Engineer: A phenylalanine sits among methionines at this site on the target, a phosphotransferase system EIIB component type 2/3 domain-containing protein from Eubacteriales. The binder is a nanobody.

The target sequence is: MVNRKVRILVACGAAIAQSSMLQMMISSYLDKKKVSYDIQKCTFYELQNKIQAWNPDFVYTVGQPPFQMREGLHHDGMSIFTGVGRDKTLAELYDMIQKLEA

The starting nanobody is: QVQLQESGGGLVQAGGSLTLSCAVSGLTFSINAMGWFRQAPGKEREFVAAIFRMIPLTYYTDSVKGRFTISRDNAKNTVFLQMNSLKPEDTAVYYCAAALPGGELDPSDPSSWDYWGQGTQVTVSS

Predicted complex (target, then binder):
């Protein structure tokens, strides 16, 4: 686990409600786990620029963004958004955070 | 608080079609998903279909795939179940259900659903 805030970026196509739901669910979970984090949201239009400027540790999306990301950066947020399989996906995020280096 | 009212049940011949409706009132902006369950005499309630409010995602139990279609009209706060190619084994009381956001949702588990309608009888004769 790193000794800094974990940076999480959430994104969706045009529907701001989808990324807002990801932000809410991830924030609530990490607050309960007492993880130090920063979270930002954007649309797929902004996503490449936001990745470059902010250098997130993890990117969660609702839907498929129109470009590839480096291995390990992009994660499917559909289960977090719908609630179907949310607990498993959030537990996997927590595990990755604990193994995060640098 | 959410209230659900089903309608459209009745008697239909095998091979026929029927459309069920579920009118939703109350705090409708908070609903994550709507679903249909059914219960035949002497059996447990079983999942039929689900639809999400904010994304075009649906689920169906295997026995109804290709025959039943769940849909919604958000302007009227109404969810529909179009039932085609009906069989005698589809005979049941059909219940509408709603799930609020925030919890784990297993569509097939009745305990994942927060609100229920009163039910409407569908009878399919041979």
């Amino acid at each position: 686990m790193v000794n800094r805030k974990v940076r999480i970026l959430v994104a969706c196509g045009a529907a701001i409600a989808q990324s807002s739901m990801l932000q809410m669910m991830i924030s609530s979970y990490l607050d309960k786990k007492k993880v130090s984090y920063d979270i930002q949201k954007c649309t797929f239009y902004e996503l490449q620029n936001k990745i470059q400027a902010w250098n997130p540790d993890f990117v969660y999306t609702v839907g498929q963004p129109p470009f590839q990301m480096r291995e390990g950066l992009h994660h499917d947020g559909m289960s977090i958004f719908t609630g179907v399989g949310r607990d498993k996906t959030l537990a996997e995020l927590y595990d990755m955070i604990q193994k995060l280096e640098a | 608080q959410v209230q659900l009212q089903e309608s459209g049940g009745g008697l239909v011949q095998a091979g026929g079609s029927l459309t069920l409706s579920c009118a939703v009132s109350g705090l409708t902006f908070s609903i994550n998903a709507m679903g249909w369950f059914r219960q035949a005499p002497g059996k447990e309630r079983e999942f039929v279909a689900a639809i999400f409010r904010m994304i075009p995602l649906t689920y169906y139990t295997d026995s109804v795939k290709g025959r039943f279609t769940i849909s919604r009209d958000n302007a009227k706060n109404t969810v529909f179940l179009q039932m085609n190619s009906l069989k005698p084994e589809d005979t049941a009381v059909y219940y509408c259900a709603a799930a609020l956001p925030g919890g784990e949702l297993d569509p097939s588990d009745p305990s994942s659903w927060d609100y229920w309608g009163q039910g409407t009888q569908v009878t399919v004769s041979s």

Analyst: All structures and binding effects here are computed predictions, not measurements. Numbering runs sequentially along each chain, without an antibody scheme. Each candidate is compared with the reference, the best design so far.

Engineer: Do Y59W and G103D leave the nanobody binding better or worse than the start?

Analyst: Far worse, by prediction. In the reference, binder Y59 in CDR2 grazes target V84, and the backbone of binder G103 in CDR3 hydrogen-bonds to target R86. The candidate has no reliable placement on the target, and neither change can be singled out.

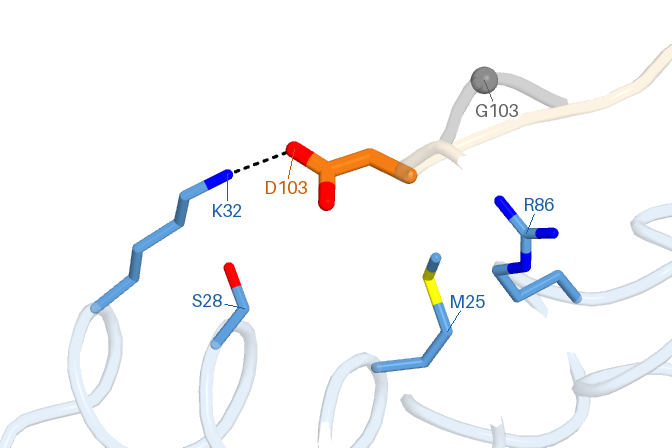
G103D near target M25, S28, K32 and R86, with the old side chain gray, the new orange and the target blue. Throughout, dashed lines are the polar contacts of just the one model drawn; the discussion ignores those that don't recur across predictions.

Engineer: How do F52I, M54Y and P110E look for binding?

Analyst: Poor; predicted binding deteriorates sharply. The reference's CDR2 rests F52 against target T82 and M54 against target F81, while its CDR3 residue P110 makes no lasting contact. The candidate finds no convincing fit, perhaps because neighboring packing residues are reshaped together.

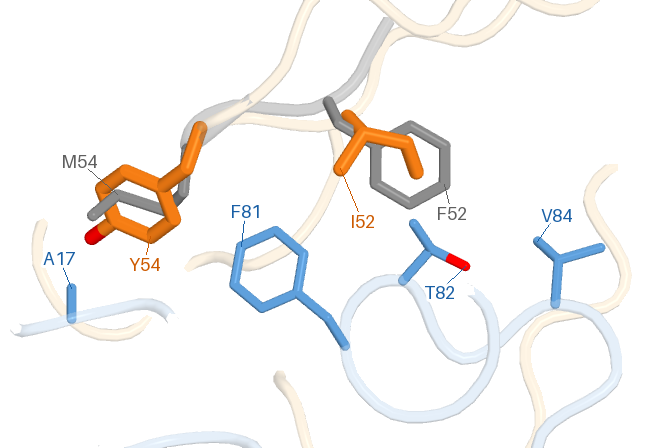
M54Y and F52I beside target A17, F81, T82 and V84.

Engineer: Does I55V do anything to binding at all?

Analyst: Yes, it is predicted to strengthen it, and this candidate becomes the reference. Both side chains at this CDR2 position lie against the hydrophobic target residues M78 and F81. Valine keeps the branching with one carbon fewer and may fit more comfortably, but the unchanged contacts don't explain the gain.

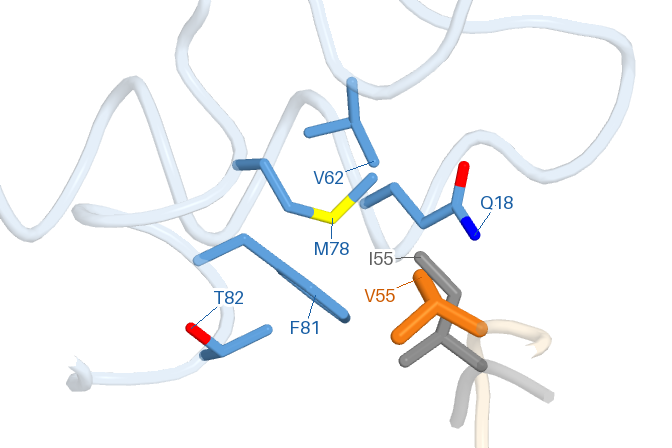
I55V with target Q18, V62, M78, F81 and T82.

Engineer: Is binding better or worse with N32Y, F52L and Y59L?

Analyst: It is expected to be much worse. In the reference, N32 in CDR1 hydrogen-bonds to the target's T82 backbone, binder F52 leans on that same threonine, and binder Y59 brushes target V84. No dependable pose remains. A bulky tyrosine probably cannot reproduce asparagine's bond, though the other changes may matter as much.

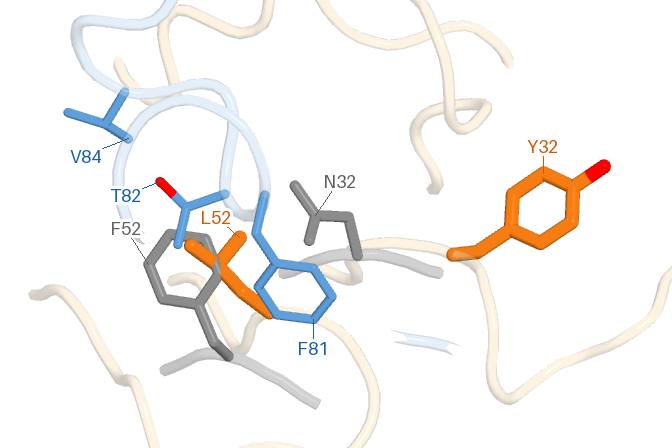
F52L and N32Y near target F81, T82 and V84.

Engineer: What is the outlook for V55Y, P101S and L105D?

Analyst: Poor, with a large drop in computed binding. The reference has V55 against target M78 and F81, and P101 in CDR3 just reaching target M21. Its L105 covers target G83 and V84, with a backbone-to-backbone hydrogen bond to G83. The candidate cannot be placed reliably. Burying aspartate's charge against that nonpolar surface is one plausible cost.

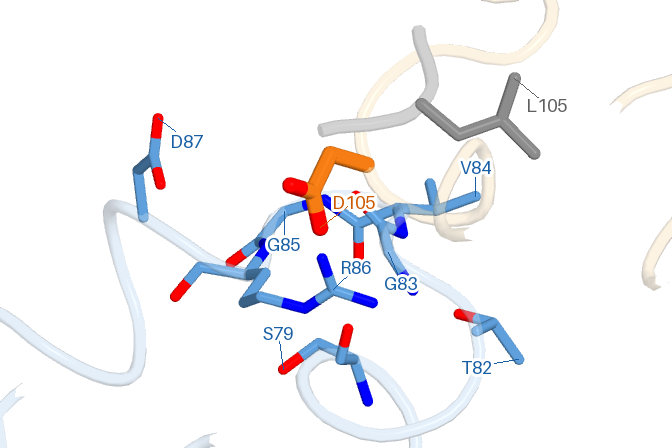
L105D laid onto the earlier pose, around target T82, G83, V84 and G85.

Engineer: Does G102D affect binding?

Analyst: Not really; it is predicted to be neutral, so the reference keeps glycine. The backbone of binder G102 hydrogen-bonds to target R86. Aspartate only skims that arginine, forming no salt bridge despite the opposite charge. The backbone of binder P101 picks up a bond to R86, which may offset the loss.

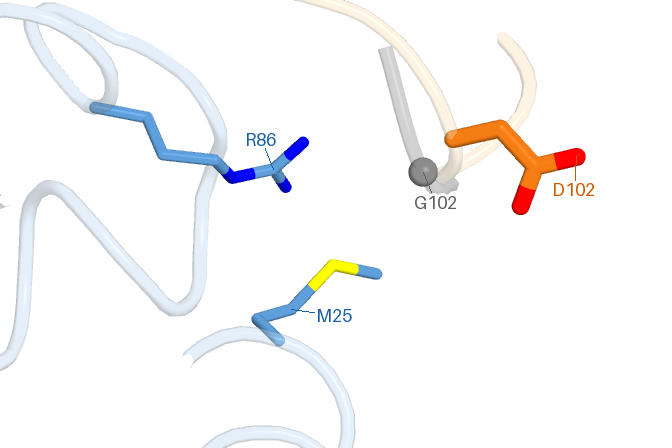
G102D beside target M25 and R86.

Engineer: Tell me whether L57T with E104L binds better or worse than the reference.

Analyst: Far worse, as modelled. Binder L57 in CDR2 lies against target M78. Binder E104 in CDR3 hydrogen-bonds to the backbone of target G85, R86 and D87, where a loop enters a helix. Such places often expose amide groups that suit a carboxylate, and leucine's side chain cannot accept their bonds. The candidate has no trustworthy pose, and either change could be responsible.

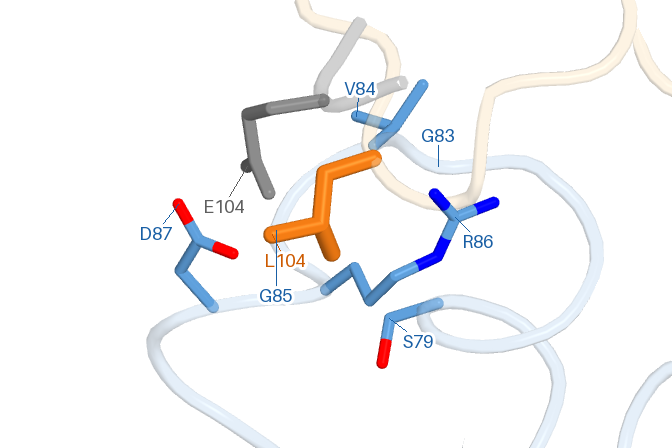
E104L laid onto the earlier pose, by target G85, R86 and D87.

Engineer: How do P101F and G103K look?

Analyst: Promising: predicted binding improves, and both enter the reference. Where proline hardly reaches target M21, binder F101 nestles against target M21, M25 and F81. Flexible methionines and another ring are good partners for an aromatic side chain. Binder M54 also gains contact with target M21.

Binder K103 only brushes target G83 and R86, and the backbone bonds from binder positions 102 and 103 to R86 disappear. The added packing may outweigh that loss, but this candidate doesn't separate the changes.

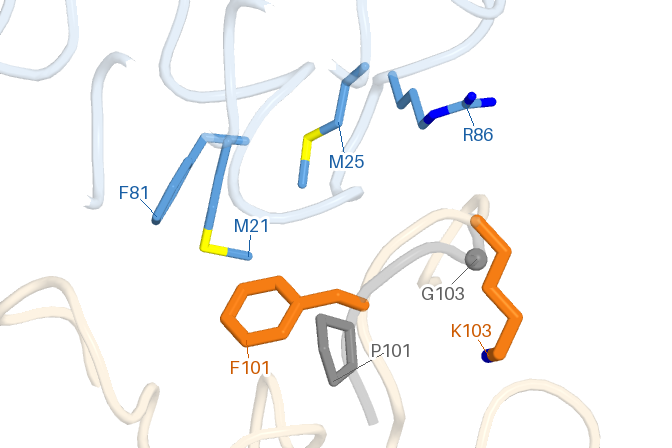
P101F and G103K with target M21, M25, F81 and R86.

Engineer: Does F101G make any difference?

Analyst: Yes, it greatly weakens predicted binding. The ring's contacts with target M21, M25 and F81 vanish, glycine makes no consistent contact, and the nanobody shifts position. As a lone change, this shows that the reference depends on F101, probably for hydrophobic packing, although glycine may also loosen the loop.

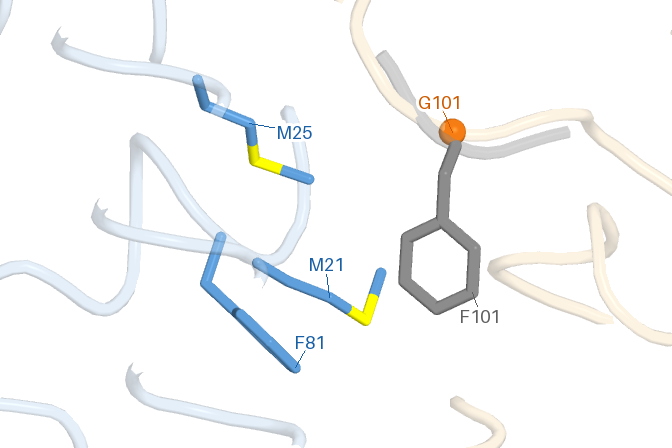
F101G beside target M21, M25 and F81.

Engineer: Better or worse with F52N, E104R and L105Y?

Analyst: Much worse in the prediction. The reference uses F52 against target T82, E104 at the target backbone from G85 to D87, and L105 over target G83 and V84. The candidate has no credible arrangement on the target. Arginine's side chain donates hydrogen bonds where glutamate accepts them, a likely mismatch, but all these neighboring contacts are altered at once.

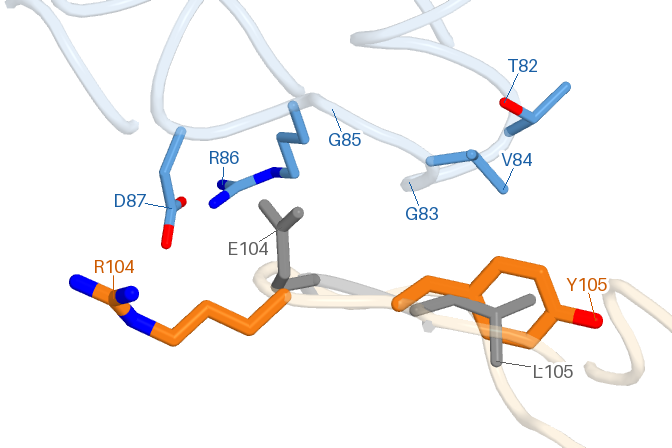
E104R and L105Y laid onto the earlier pose, along target T82 through D87.

Engineer: How does binding look with E104D and P107L?

Analyst: Poor; it is predicted to fall steeply. Binder D104 gains a salt bridge to target R86 but loses glutamate's bonds to the target backbone, while staying near the like charge of target D87. Position 107 in CDR3 contacts target V84 either way. Binder K103 gains a backbone bond to target R86, but binder F101 loses target M25 and binder L105 loses its packing against target G83. I infer that charge cannot replace glutamate's reach, though P107L may contribute.

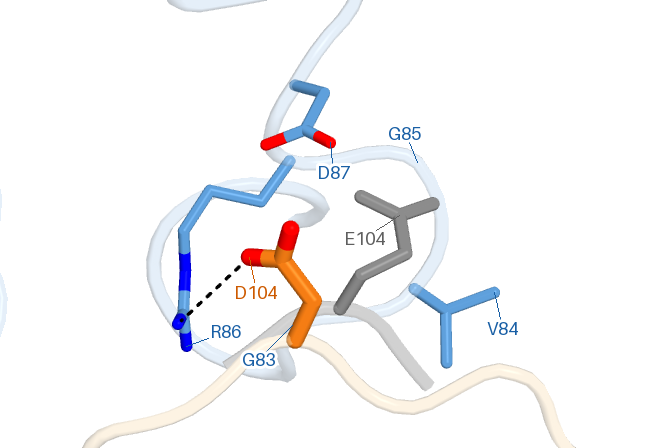
E104D with target G83 through D87.

Engineer: Do F101Q, G102L and E104S do anything to binding?

Analyst: Yes, they weaken modelled binding greatly. In the reference's CDR3, F101 sits against target M21, M25 and F81, G102 grazes target M25 and R86, and E104 bonds to the target backbone. The candidate settles into no clear position. Polar glutamine probably suits the hydrophobic patch poorly, and serine may be too short to reach the backbone, but each change's share is unknown.

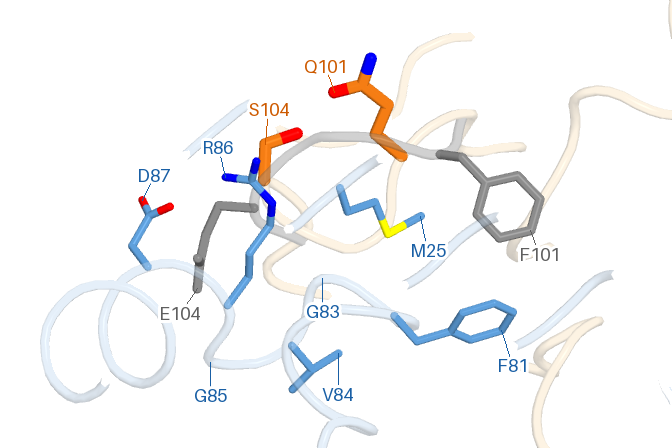
E104S and F101Q laid onto the earlier pose, near target M25, F81 and G83 through D87.

Engineer: Do Y59H and E104T come out better or worse than the reference?

Analyst: Far worse for expected binding. Binder H59 loses tyrosine's light touch on target V84. Binder T104 contacts and hydrogen-bonds to target D87, but lacks glutamate's bonds along the backbone from G85 to D87. A short hydroxyl side chain seems a weak substitute, although the effects of the changes can't be told apart.

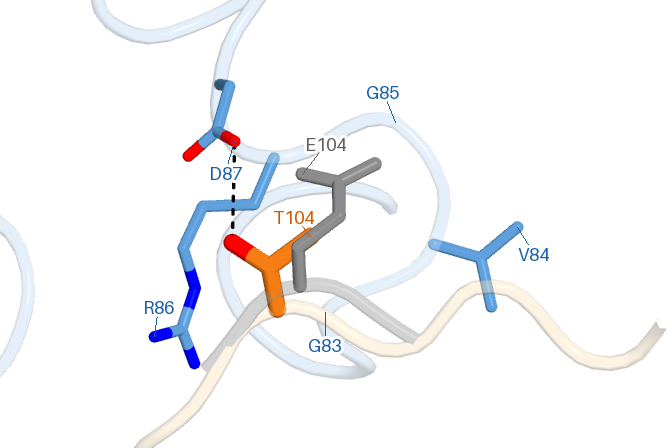
E104T with target G83 through D87.

Engineer: How do M54I and E104Y look for binding?

Analyst: Poor; predicted binding drops heavily. In the reference, M54 touches target A17, M21 and F81, and its backbone hydrogen-bonds to target Q18, while E104 holds the target backbone. The candidate's placement is too uncertain to read contacts from. Tyrosine probably cannot stand in for the carboxylate, though isoleucine may also play a part.

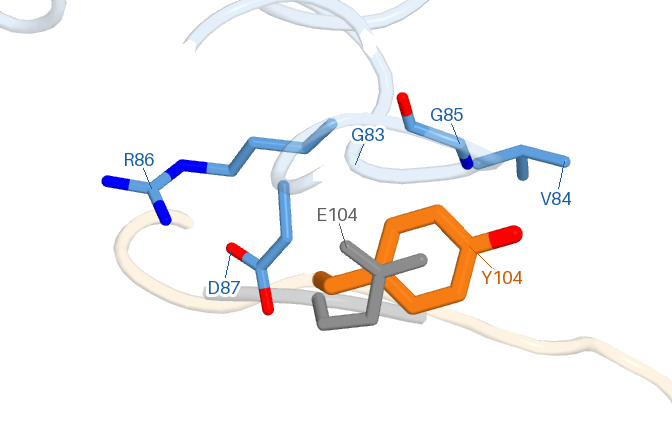
E104Y laid onto the earlier pose, along target G83 through D87.

Engineer: Do M34V, M54L and L105F have any effect?

Analyst: Yes, they strengthen computed binding, and the reference takes on all three. Position 34 in CDR1 has no stable target contact before or after. Binder L54 keeps target F81 and the backbone bond to target Q18, but gives up target A17 and M21. Binder F105 keeps its backbone bond and packing with target G83, but no longer lies against target V84. These contacts don't explain the gain, and no single change can claim it.

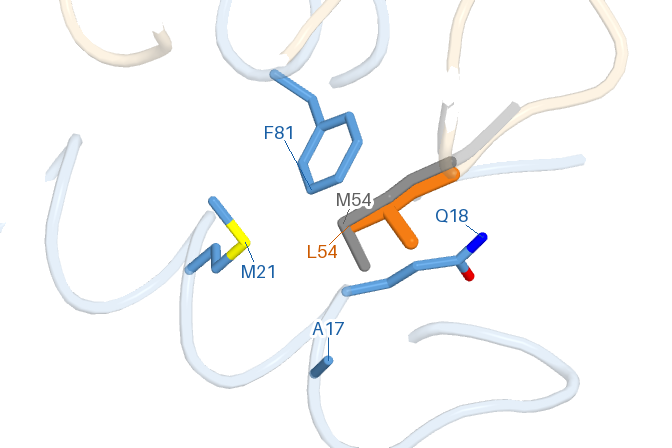
M54L beside target A17, Q18, M21 and F81.

Engineer: Is binding better or worse with L54R, Y59W and F105L?

Analyst: It is predicted to be much worse, even though contacts grow. Binder R54 keeps target Q18 and F81 and adds target M21. Binder L105 keeps its hold on target G83, and binder W59, L105 and F52 all now press against target V84. Arginine's charge may be costly beside hydrophobic residues, but the contacts alone don't account for the drop.

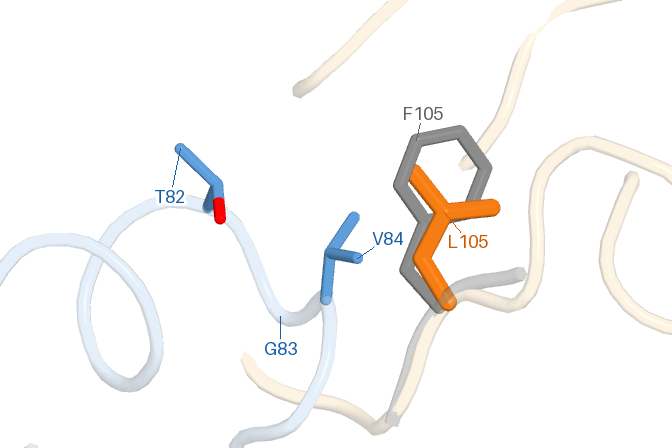
F105L beside target T82, G83 and V84.

Engineer: Which design is best overall?

Analyst: The one carrying M34V, M54L, I55V, P101F, G103K and L105F. It is predicted to bind far better than the start, with a confidently modelled interface.

Its sequence is: QVQLQESGGGLVQAGGSLTLSCAVSGLTFSINAVGWFRQAPGKEREFVAAIFRLVPLTYYTDSVKGRFTISRDNAKNTVFLQMNSLKPEDTAVYYCAAALFGKEFDPSDPSSWDYWGQGTQVTVSS

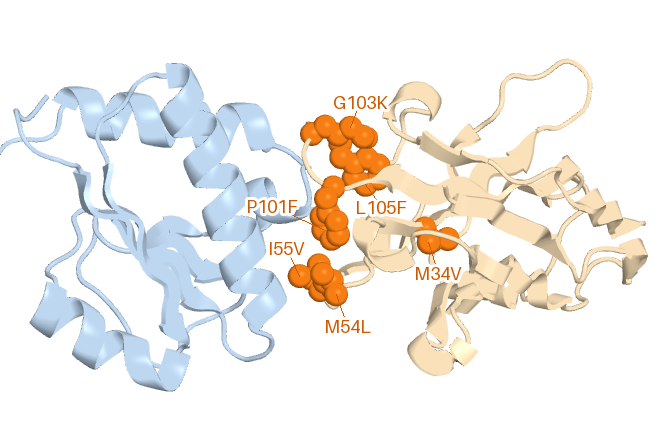
The final complex, target pale blue and binder pale orange, with side chains that differ from the start as orange spheres.

Engineer: What does this target want from a binder?

Analyst: The predictions favor hydrophobic cover around target F81: an aromatic ring at binder 101 that also reaches target M21 and M25, a compact valine at binder 55 beside target M78, and a nonpolar residue such as leucine at binder 54. They also favor glutamate at binder 104, bonding to the target backbone from G85 to D87. Between those regions, binder N32 and F52 hold target T82, a hydrophobic residue at binder 105 pairs its backbone with target G83, and binder P107 meets target V84.

They disfavor stripping the ring from binder 101. Every candidate that replaces binder E104 or F52, or puts a charge at binder 54 or 105, also fares far worse, though always alongside other changes. Extra contacts or a salt bridge to target R86 are not enough to ensure better predicted binding.